# Side-chain changes in a minibinder against DNA polymerase III subunit chi

The target is DNA polymerase III subunit chi from a Pseudomonadota bacterium: MAQVRFFILKATGGMARLRQACALTEEAYLAGGRVLVWLDDAHQLEVFDQLLWTFSDRAFVPHERLAADPAGAEAPVQLHDGAALDARILDAGFDTLVNLHTAPAAEALRFGKVIEVIDGDPAVREAGRTRFRFYREAGASPEHIEVTADG

The starting design is an 83-residue minibinder: SLEELEEILEELEEEAEELKEALHELRKEEREFEKSTKDPEELKKVREIFKIEYKKLLKAYIEVQDEIRELRREIEEEEEEER

Folding the sequences together gives this model.
């Protein structure tokens, strides 16, 4: 069963959540992972893409926007803003999902690792609780990890 | 020899760093162009050109990283034989 980890922040406003997701994406990449980052829409994808270039002076995370045909994916990190995780994506060899997509999806558990990032925004917390219950009911044992400002 | 393999590894690691720097500079140049480009049609063309160049450098970077991984494995094997 997939390893599901929820990283919990106190901050609101959304930017700290995205920066934390960038840091976790980098960590997975440096560990040799092939990472899919799943976002709600093209606007959030553009914000995340730019942030991934700039979130750390020392970081370099090679990444691409996932093409319609995932077979051509070359970068170890791919950004996805589609409504679903279809069969071509699930068969593309990603081992890690960084999930920033609001709606729950059973297909998320097809990844070996699922990283969730939740902040203090009430809507984000409510959606996160829904995904948490969804994973637990599907047989996963999601882990909570509190993120402090000092690490 | 082990010494020769480690020298090659050092050269590959330098090449990887140069490619990483080139990718950062390409992104910086793209951002500068985006700030100065007002015509939406021209902006679209510029982004496509940078995407093509990005893919070329990215492919080279990944290939060098693959070579580094292979060489590190070979060095580890050589170190075990010399023990």
């Amino acid at each position: 069963m997939a390893q599901v980890r929820f990283f919990i922040l106190k901050a609101t406003g959304g930017m700290a959540r995205l920066r934390q997701a960038c840091a976790l994406t980098e960590e997975a990449y440096l560990a040799g992972g092939r990472v899919l980052v799943w976002l709600d829409d093209a606007h959030q994808l553009e914000v995340f893409d730019q942030l991934l270039w700039t979130f750390s002076d020392r970081a370099f995370v090679p990444h691409e926007r996932l093409a319609a045909d995932p077979a051509g994916a070359e970068a170890p990190v791919q950004l996805h803003d589609g409504a679903a995780l279809d069969a071509r994506i699930l068969d593309a060899g990603f081992d890690t999902l960084v999930n920033l997509h609001t709606a729950p999806a059973a297909e998320a558990l097809r990844f070996g690792k699922v990283i969730e990032v939740i902040d203090g925004d009430p809507a984000v917390r409510e959606a996160g609780r829904t995904r948490f219950r969804f994973y637990r009911e599907a047989g996963a044992s999601p882990e909570h990890i509190e993120v402090t400002a000092d690490g | 020899s082990l010494e020769e393999l480690e020298e090659i590894l050092e050269e590959l690691e330098e090449e990887a760093e140069e490619l990483k720097e080139a990718l950062h500079e390409l992104r910086k140049e793209e951002r500068e162009f985006e700030k100065s480009t007002k015509d939406p049609e021209e902006l679209k063309k510029v982004r496509e050109i940078f995407k093509i160049e990005y893919k070329k450098l990215l492919k080279a970077y990944i290939e060098v990283q693959d070579e580094i991984r292979e060489l590190r494995r070979e060095i580890e094997e050589e170190e075990e034989e010399e023990r």

The target site spans helical residues, including Y29, D49, Q50, W53 and T54, strand residues H63 and E64, and loops carrying F60, P62 and E74 to P76. All structures and binding outcomes here come from computation, not experiment. Each variant is compared with the parent sequence, the best design so far. The starting design has no reliably modelled binding mode.

## 1. Y61->L

The bottom line on Y61->L is poorer predicted binding. A smaller aliphatic side chain replaces tyrosine in binder helix 2, but neither version docks convincingly, so contacts cannot explain the difference.

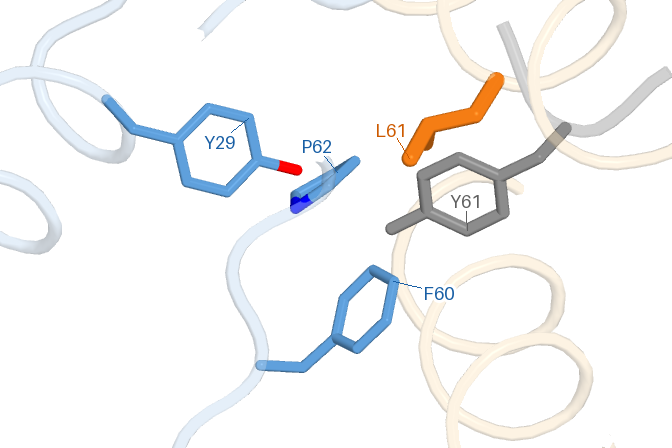
Y61->L is shown with target Y29, F60 and P62, the old side chain in gray, the new in orange and target residues in blue. Only one of the repeated predictions is pictured each time, with dashes for its possible hydrogen bonds; only those that persist from model to model count as bonds in the text.

## 2. R27->A

The R27->A variant is expected to bind more weakly than the parent sequence. Trimming this helix 1 arginine to a methyl group leaves the binder's placement unresolved.

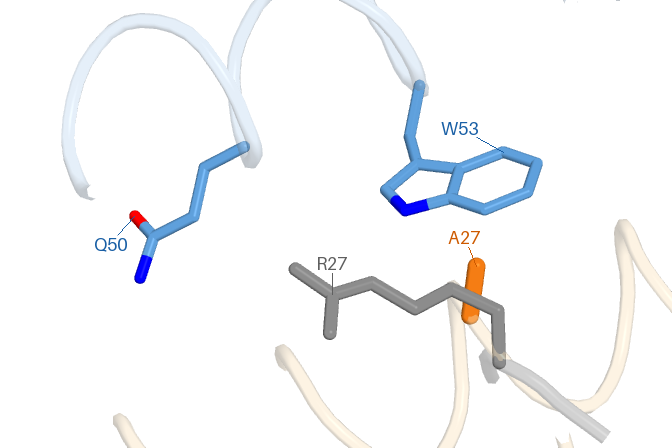
R27->A is shown with target Q50 and W53.

## 3. R31->L

According to the structural model, R31->L decreases binding. One helical turn further along, a charge gives way to a hydrophobic group, again with no dependable interface to interpret.

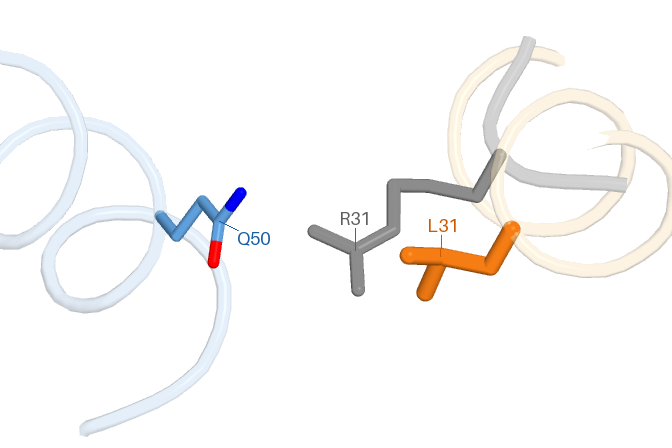
R31->L is shown with target Q50.

## 4. R27->N

My guess from the prediction is that R27->N strengthens binding. A defined complex emerges, in which binder N27 hydrogen-bonds to target W53 and rests against it. A short amide plausibly supplies a polar partner that alanine lacks, without arginine's length and charge. The change is carried forward.

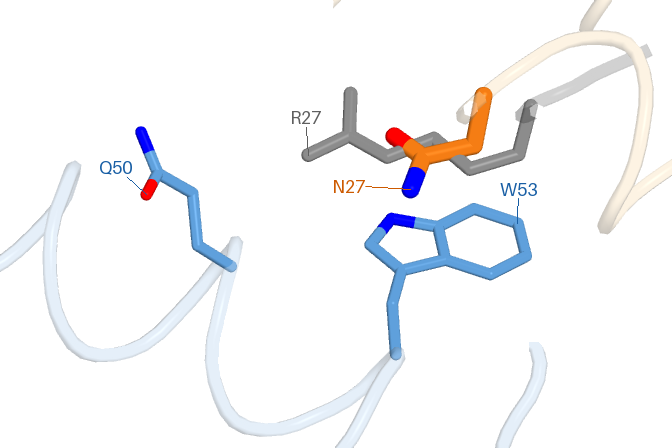
R27->N is shown with target Q50 and W53.

## 5. L23->F and Y61->D

Together, L23->F and Y61->D appear highly detrimental to predicted binding. In the parent sequence, binder L23 lies against target W53 and F60, and binder Y61 against target F60 and P62. The variant no longer docks reliably. Either added bulk or a charge on this nonpolar surface could be responsible.

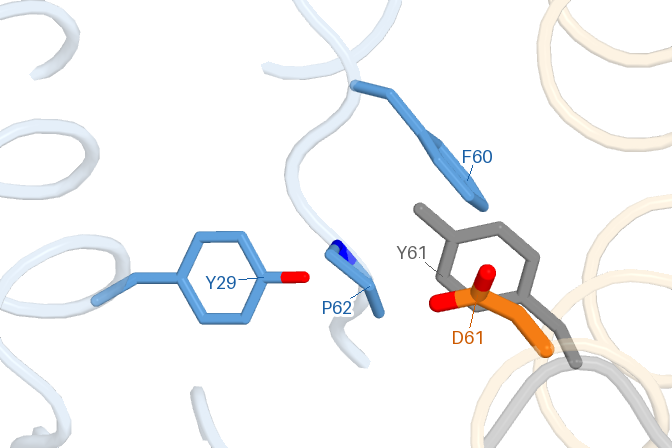
Y61->D is shown with target Y29, F60 and P62.

## 6. Y54->D

For Y54->D, the predicted result is much poorer binding. Binder Y54, in helix 2, touches target W53 and H63 and hydrogen-bonds to the H63 backbone. Aspartate probably lacks the reach and surface for both roles, and the binding mode becomes uncertain.

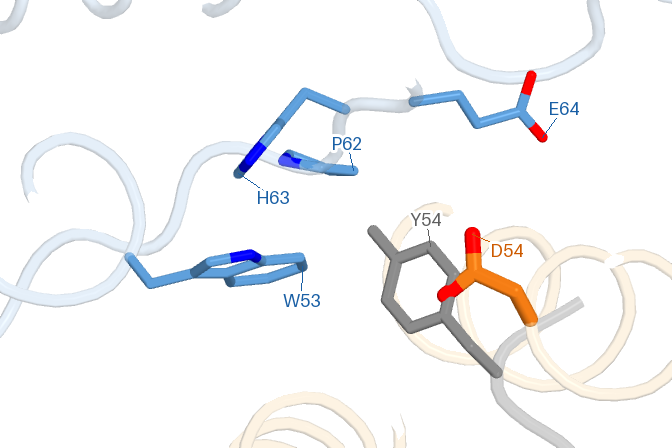
Y54->D is shown with target W53, P62, H63 and E64.

## 7. L23->F

The L23->F variant is expected to bind far more weakly than the parent sequence. This change alone suffices to unsettle the complex. The space beside target W53 and F60 seems to accommodate leucine but not a larger, rigid ring.

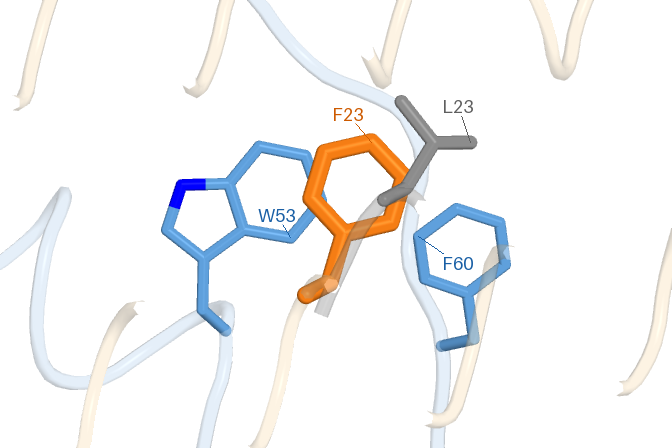
L23->F is shown with target W53 and F60.

## 8. H24->F and Y54->R

In the structural model, H24->F with Y54->R decreases binding. Both original binder residues contact target W53, one from each helix, and Y54 also bonds to the target backbone. With no trustworthy complex for the variant, the two effects cannot be separated.

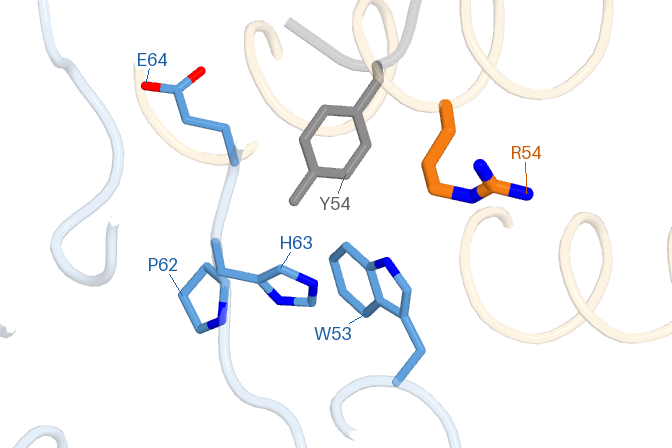
Y54->R is shown with target W53, P62, H63 and E64.

## 9. N27->L

I infer from the prediction that N27->L greatly weakens binding. Leucine is close to asparagine in size but cannot make its hydrogen bond to target W53. The loss of a defined placement suggests that nonpolar contact is insufficient here.

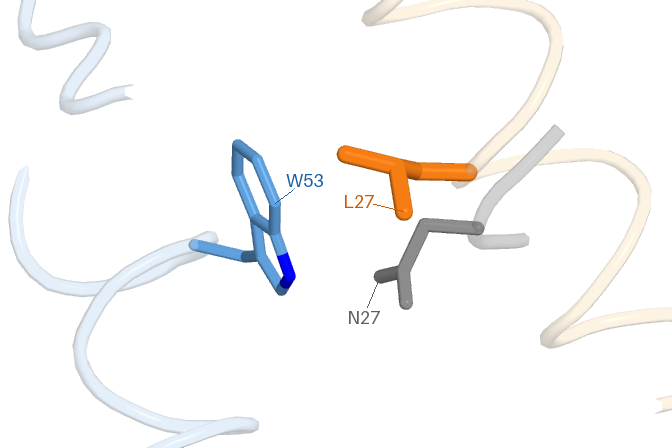
N27->L is shown with target W53.

## 10. N27->M

N27->M appears strongly detrimental to modelled binding. Methionine is flexible enough to adapt to target W53, yet it too lacks the amide, and no clear complex forms.

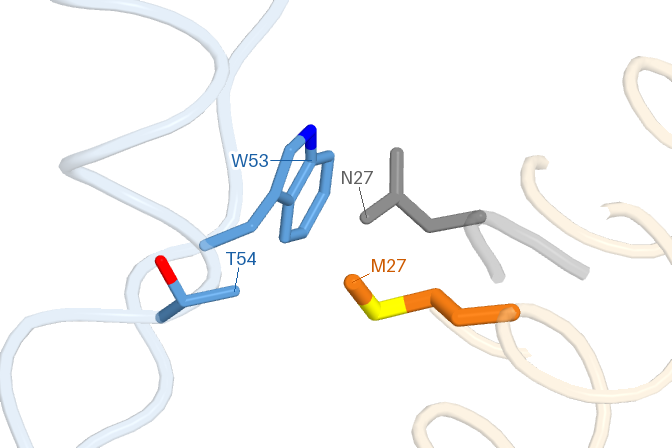
N27->M is shown with target W53 and T54.

## 11. Y54->R

The net result of Y54->R alone is poorer predicted binding. Docking is again uncertain, although the penalty is smaller than with aspartate. Arginine has length and hydrogen-bond donors, but neither charged replacement offers the aromatic ring that tyrosine sets against target W53 and H63.

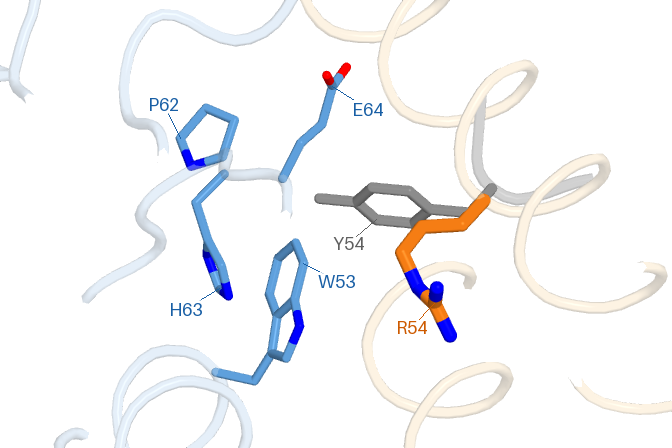
Y54->R is shown with target W53, P62, H63 and E64.

## 12. I62->A

The I62->A variant is expected to bind less well than the parent sequence. Binder I62, in helix 2, only grazes target E74, A75 and P76, yet shortening it leaves the complex ill-defined. Such light contacts do not readily explain the loss.

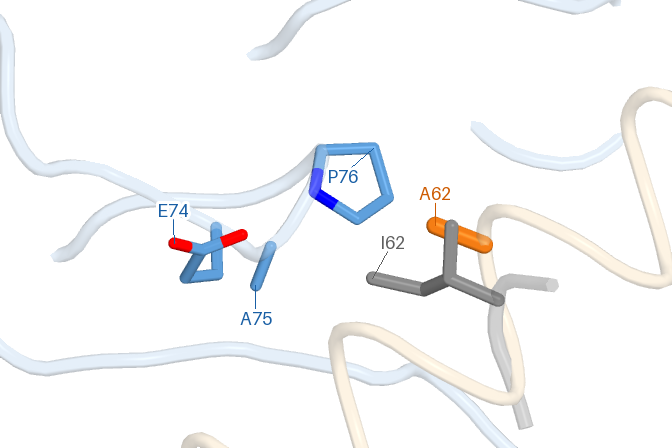
I62->A is shown with target E74, A75 and P76.

## 13. L58->Y and Y61->D

According to the model, L58->Y with Y61->D reduces binding. Binder L58 nestles among target P62, E64 and A75, a turn away from binder Y61. The variant has no settled placement, perhaps through crowding at position 58, charge beside target F60 and P62, or both.

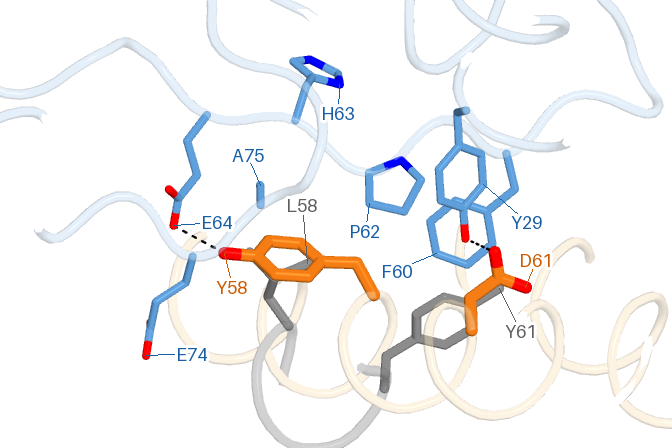
L58->Y and Y61->D are shown with target Y29, F60, P62, H63, E64, E74 and A75.

## 14. N27->M and L58->Y

My reading of the prediction is that N27->M with L58->Y sharply weakens binding. The binder gives up its amide beside target W53, gains bulk beside target P62 and fails to dock clearly. Since N27->M alone is similarly damaging, this says little about L58->Y.

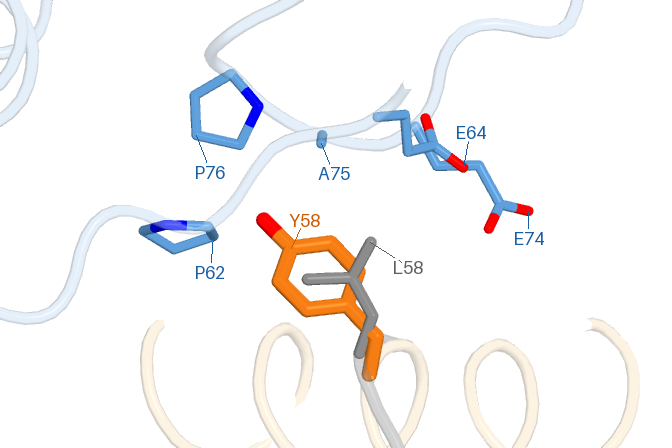
L58->Y is shown with target P62, E64, E74, A75 and P76, the variant superimposed on the earlier design's pose.

## 15. R31->W

R31->W appears unfavorable for predicted binding. Binder R31 leans on target Q50, whereas the tryptophan variant has no reliable interface. Together with the leucine result, this suggests that a flexible, polar side chain suits the position better than a hydrophobic one.

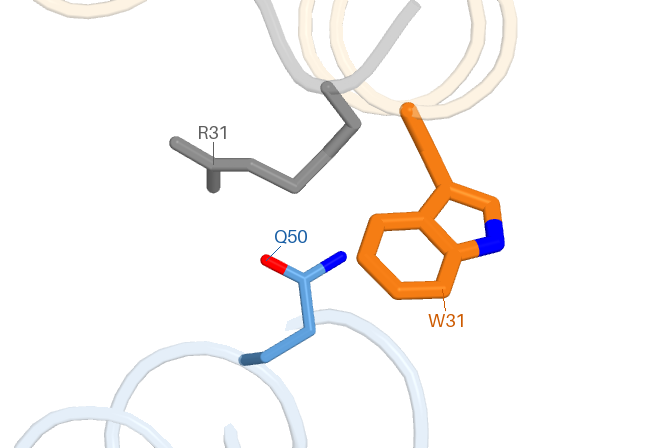
R31->W is shown with target Q50.

## 16. Y61->Q

The upshot of Y61->Q is much poorer predicted binding. Binder Y61 covers target F60 and P62, and glutamine leaves the placement in doubt. A polar amide is probably a poor match for these two nonpolar rings.

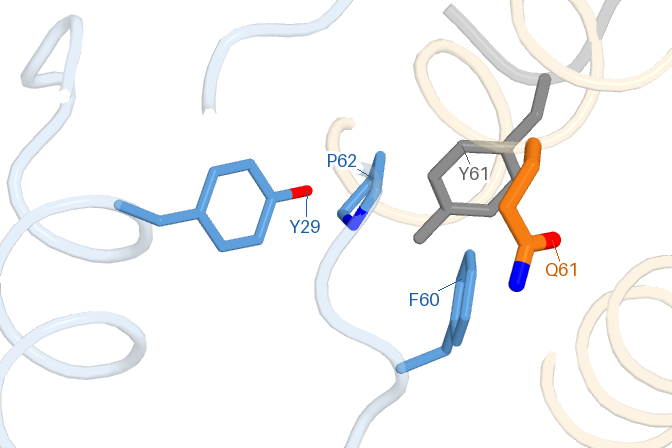
Y61->Q is shown with target Y29, F60 and P62.

## 17. K59->R and Q65->M

The variant with K59->R and Q65->M is expected to bind more strongly than the parent sequence. Neither original helix 2 residue contacts the target consistently. Binder R59 now touches target E74 and forms a salt bridge with it, while M65 still has no stable partner. Binder L58 also gains contact with target E74 and loses target P62. The salt bridge is a plausible contributor, but neither change is tested alone. Both are carried forward.

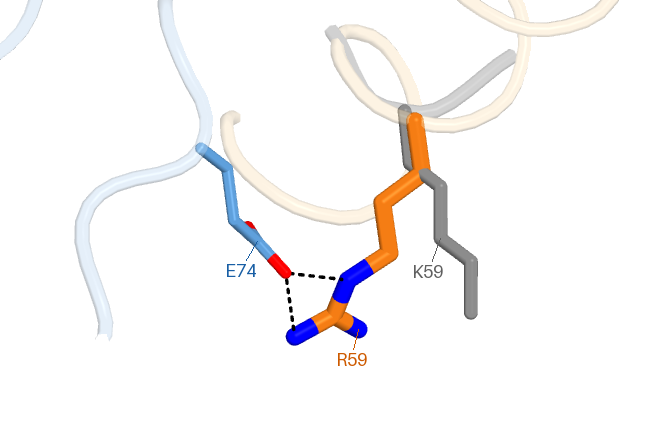
K59->R is shown with target E74.

## 18. Y61->L

According to the structural model, Y61->L greatly increases binding. Binder Y61 at this stage touches only target F60, whereas L61 fits against target W53 and P62, and the binder shifts. Target F60 exchanges binder L23 and H24 for A16 and E17. Binder K20 gains a hydrogen bond to the backbone of target W53, while N27 loses its bond to that residue.

The smaller, still hydrophobic leucine may allow the helices to settle differently. The same change is unfavorable in the starting design, so its value seems to depend on the changes acquired since. It is carried forward.

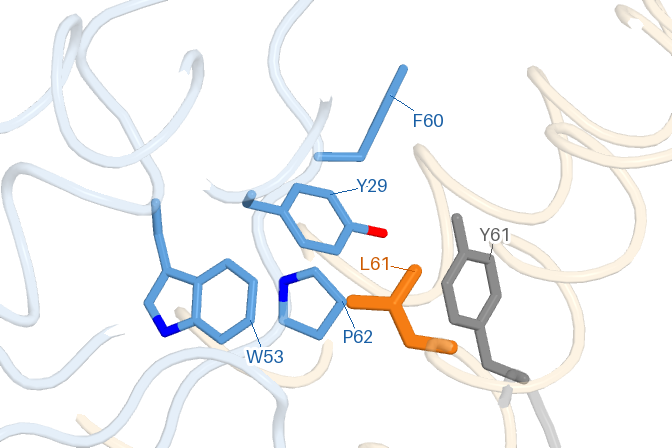
Y61->L is shown with target Y29, W53, F60 and P62.

## 19. E17->S

I take the prediction to mean that E17->S strengthens binding. Serine in binder helix 1 retains glutamate's contact with target F60. Elsewhere, binder R59 loses its packing against target E74, though not the salt bridge, and binder I62 loses target A75. These contacts do not explain the gain, but removing a negative charge near target F60 and D57 may help. The change is retained.

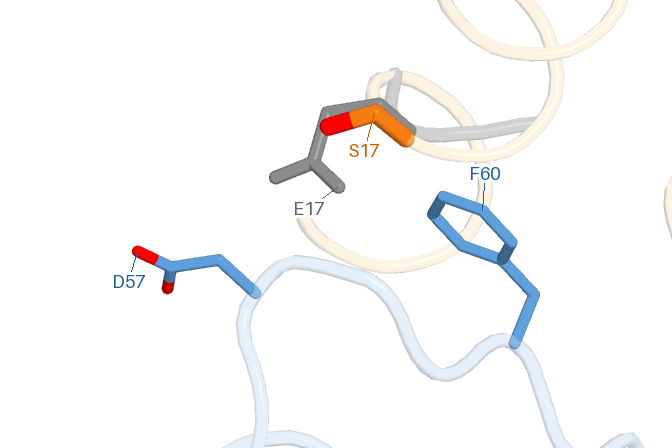
E17->S is shown with target D57 and F60.

## The resulting design and the target's preferences

The best design combines E17->S, R27->N, K59->R, Y61->L and Q65->M: SLEELEEILEELEEEASELKEALHELNKEEREFEKSTKDPEELKKVREIFKIEYKKLLRALIEVMDEIRELRREIEEEEEEER

It has a confidently modelled interface and far better predicted binding than the starting design.

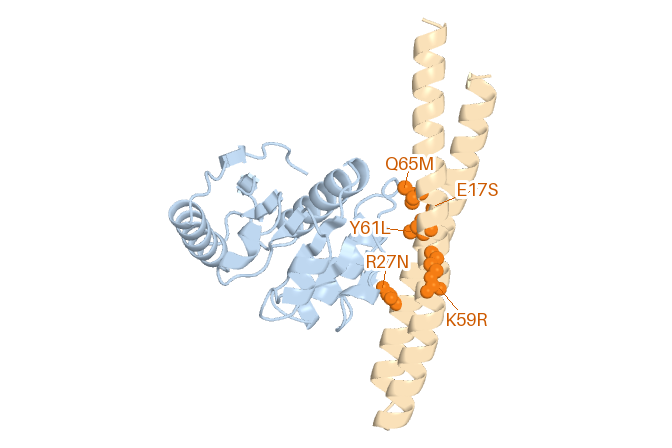
The whole final complex is shown with the target in pale blue, the binder in pale orange and side chains differing from the start as orange spheres.

The predictions favor a binder that covers target W53, F60 and P62 with side chains of moderate size. Binder L23, H24 and L61 meet target W53, while binder L58, L61 and I62 gather on target P62. Target F60 rests against the small binder residues A16 and S17, along with K20 and M65, the last also reaching target Y29.

Polar anchors surround this patch. Binder K20 hydrogen-bonds to the backbone of target W53, S56 and A59, and binder Y54 to that of target H63. Binder position 27 favors a short amide, which in the final model bonds to target D49, while binder R31 lies against target E46. Positive charges complement the target's acidic edge, with binder K55 pairing with target E64 and E74, and binder R59 with target E74. The roles of K20 and K55 rest on modelled contacts alone, since neither is varied.

Within the binder, the predictions disfavor phenylalanine at 23, hydrophobic replacements at 27 and 31, charged replacements at 54 and truncation at 62. Position 61 disfavors polar glutamine and prefers leucine, but that preference emerges only once the rest of the interface is in place.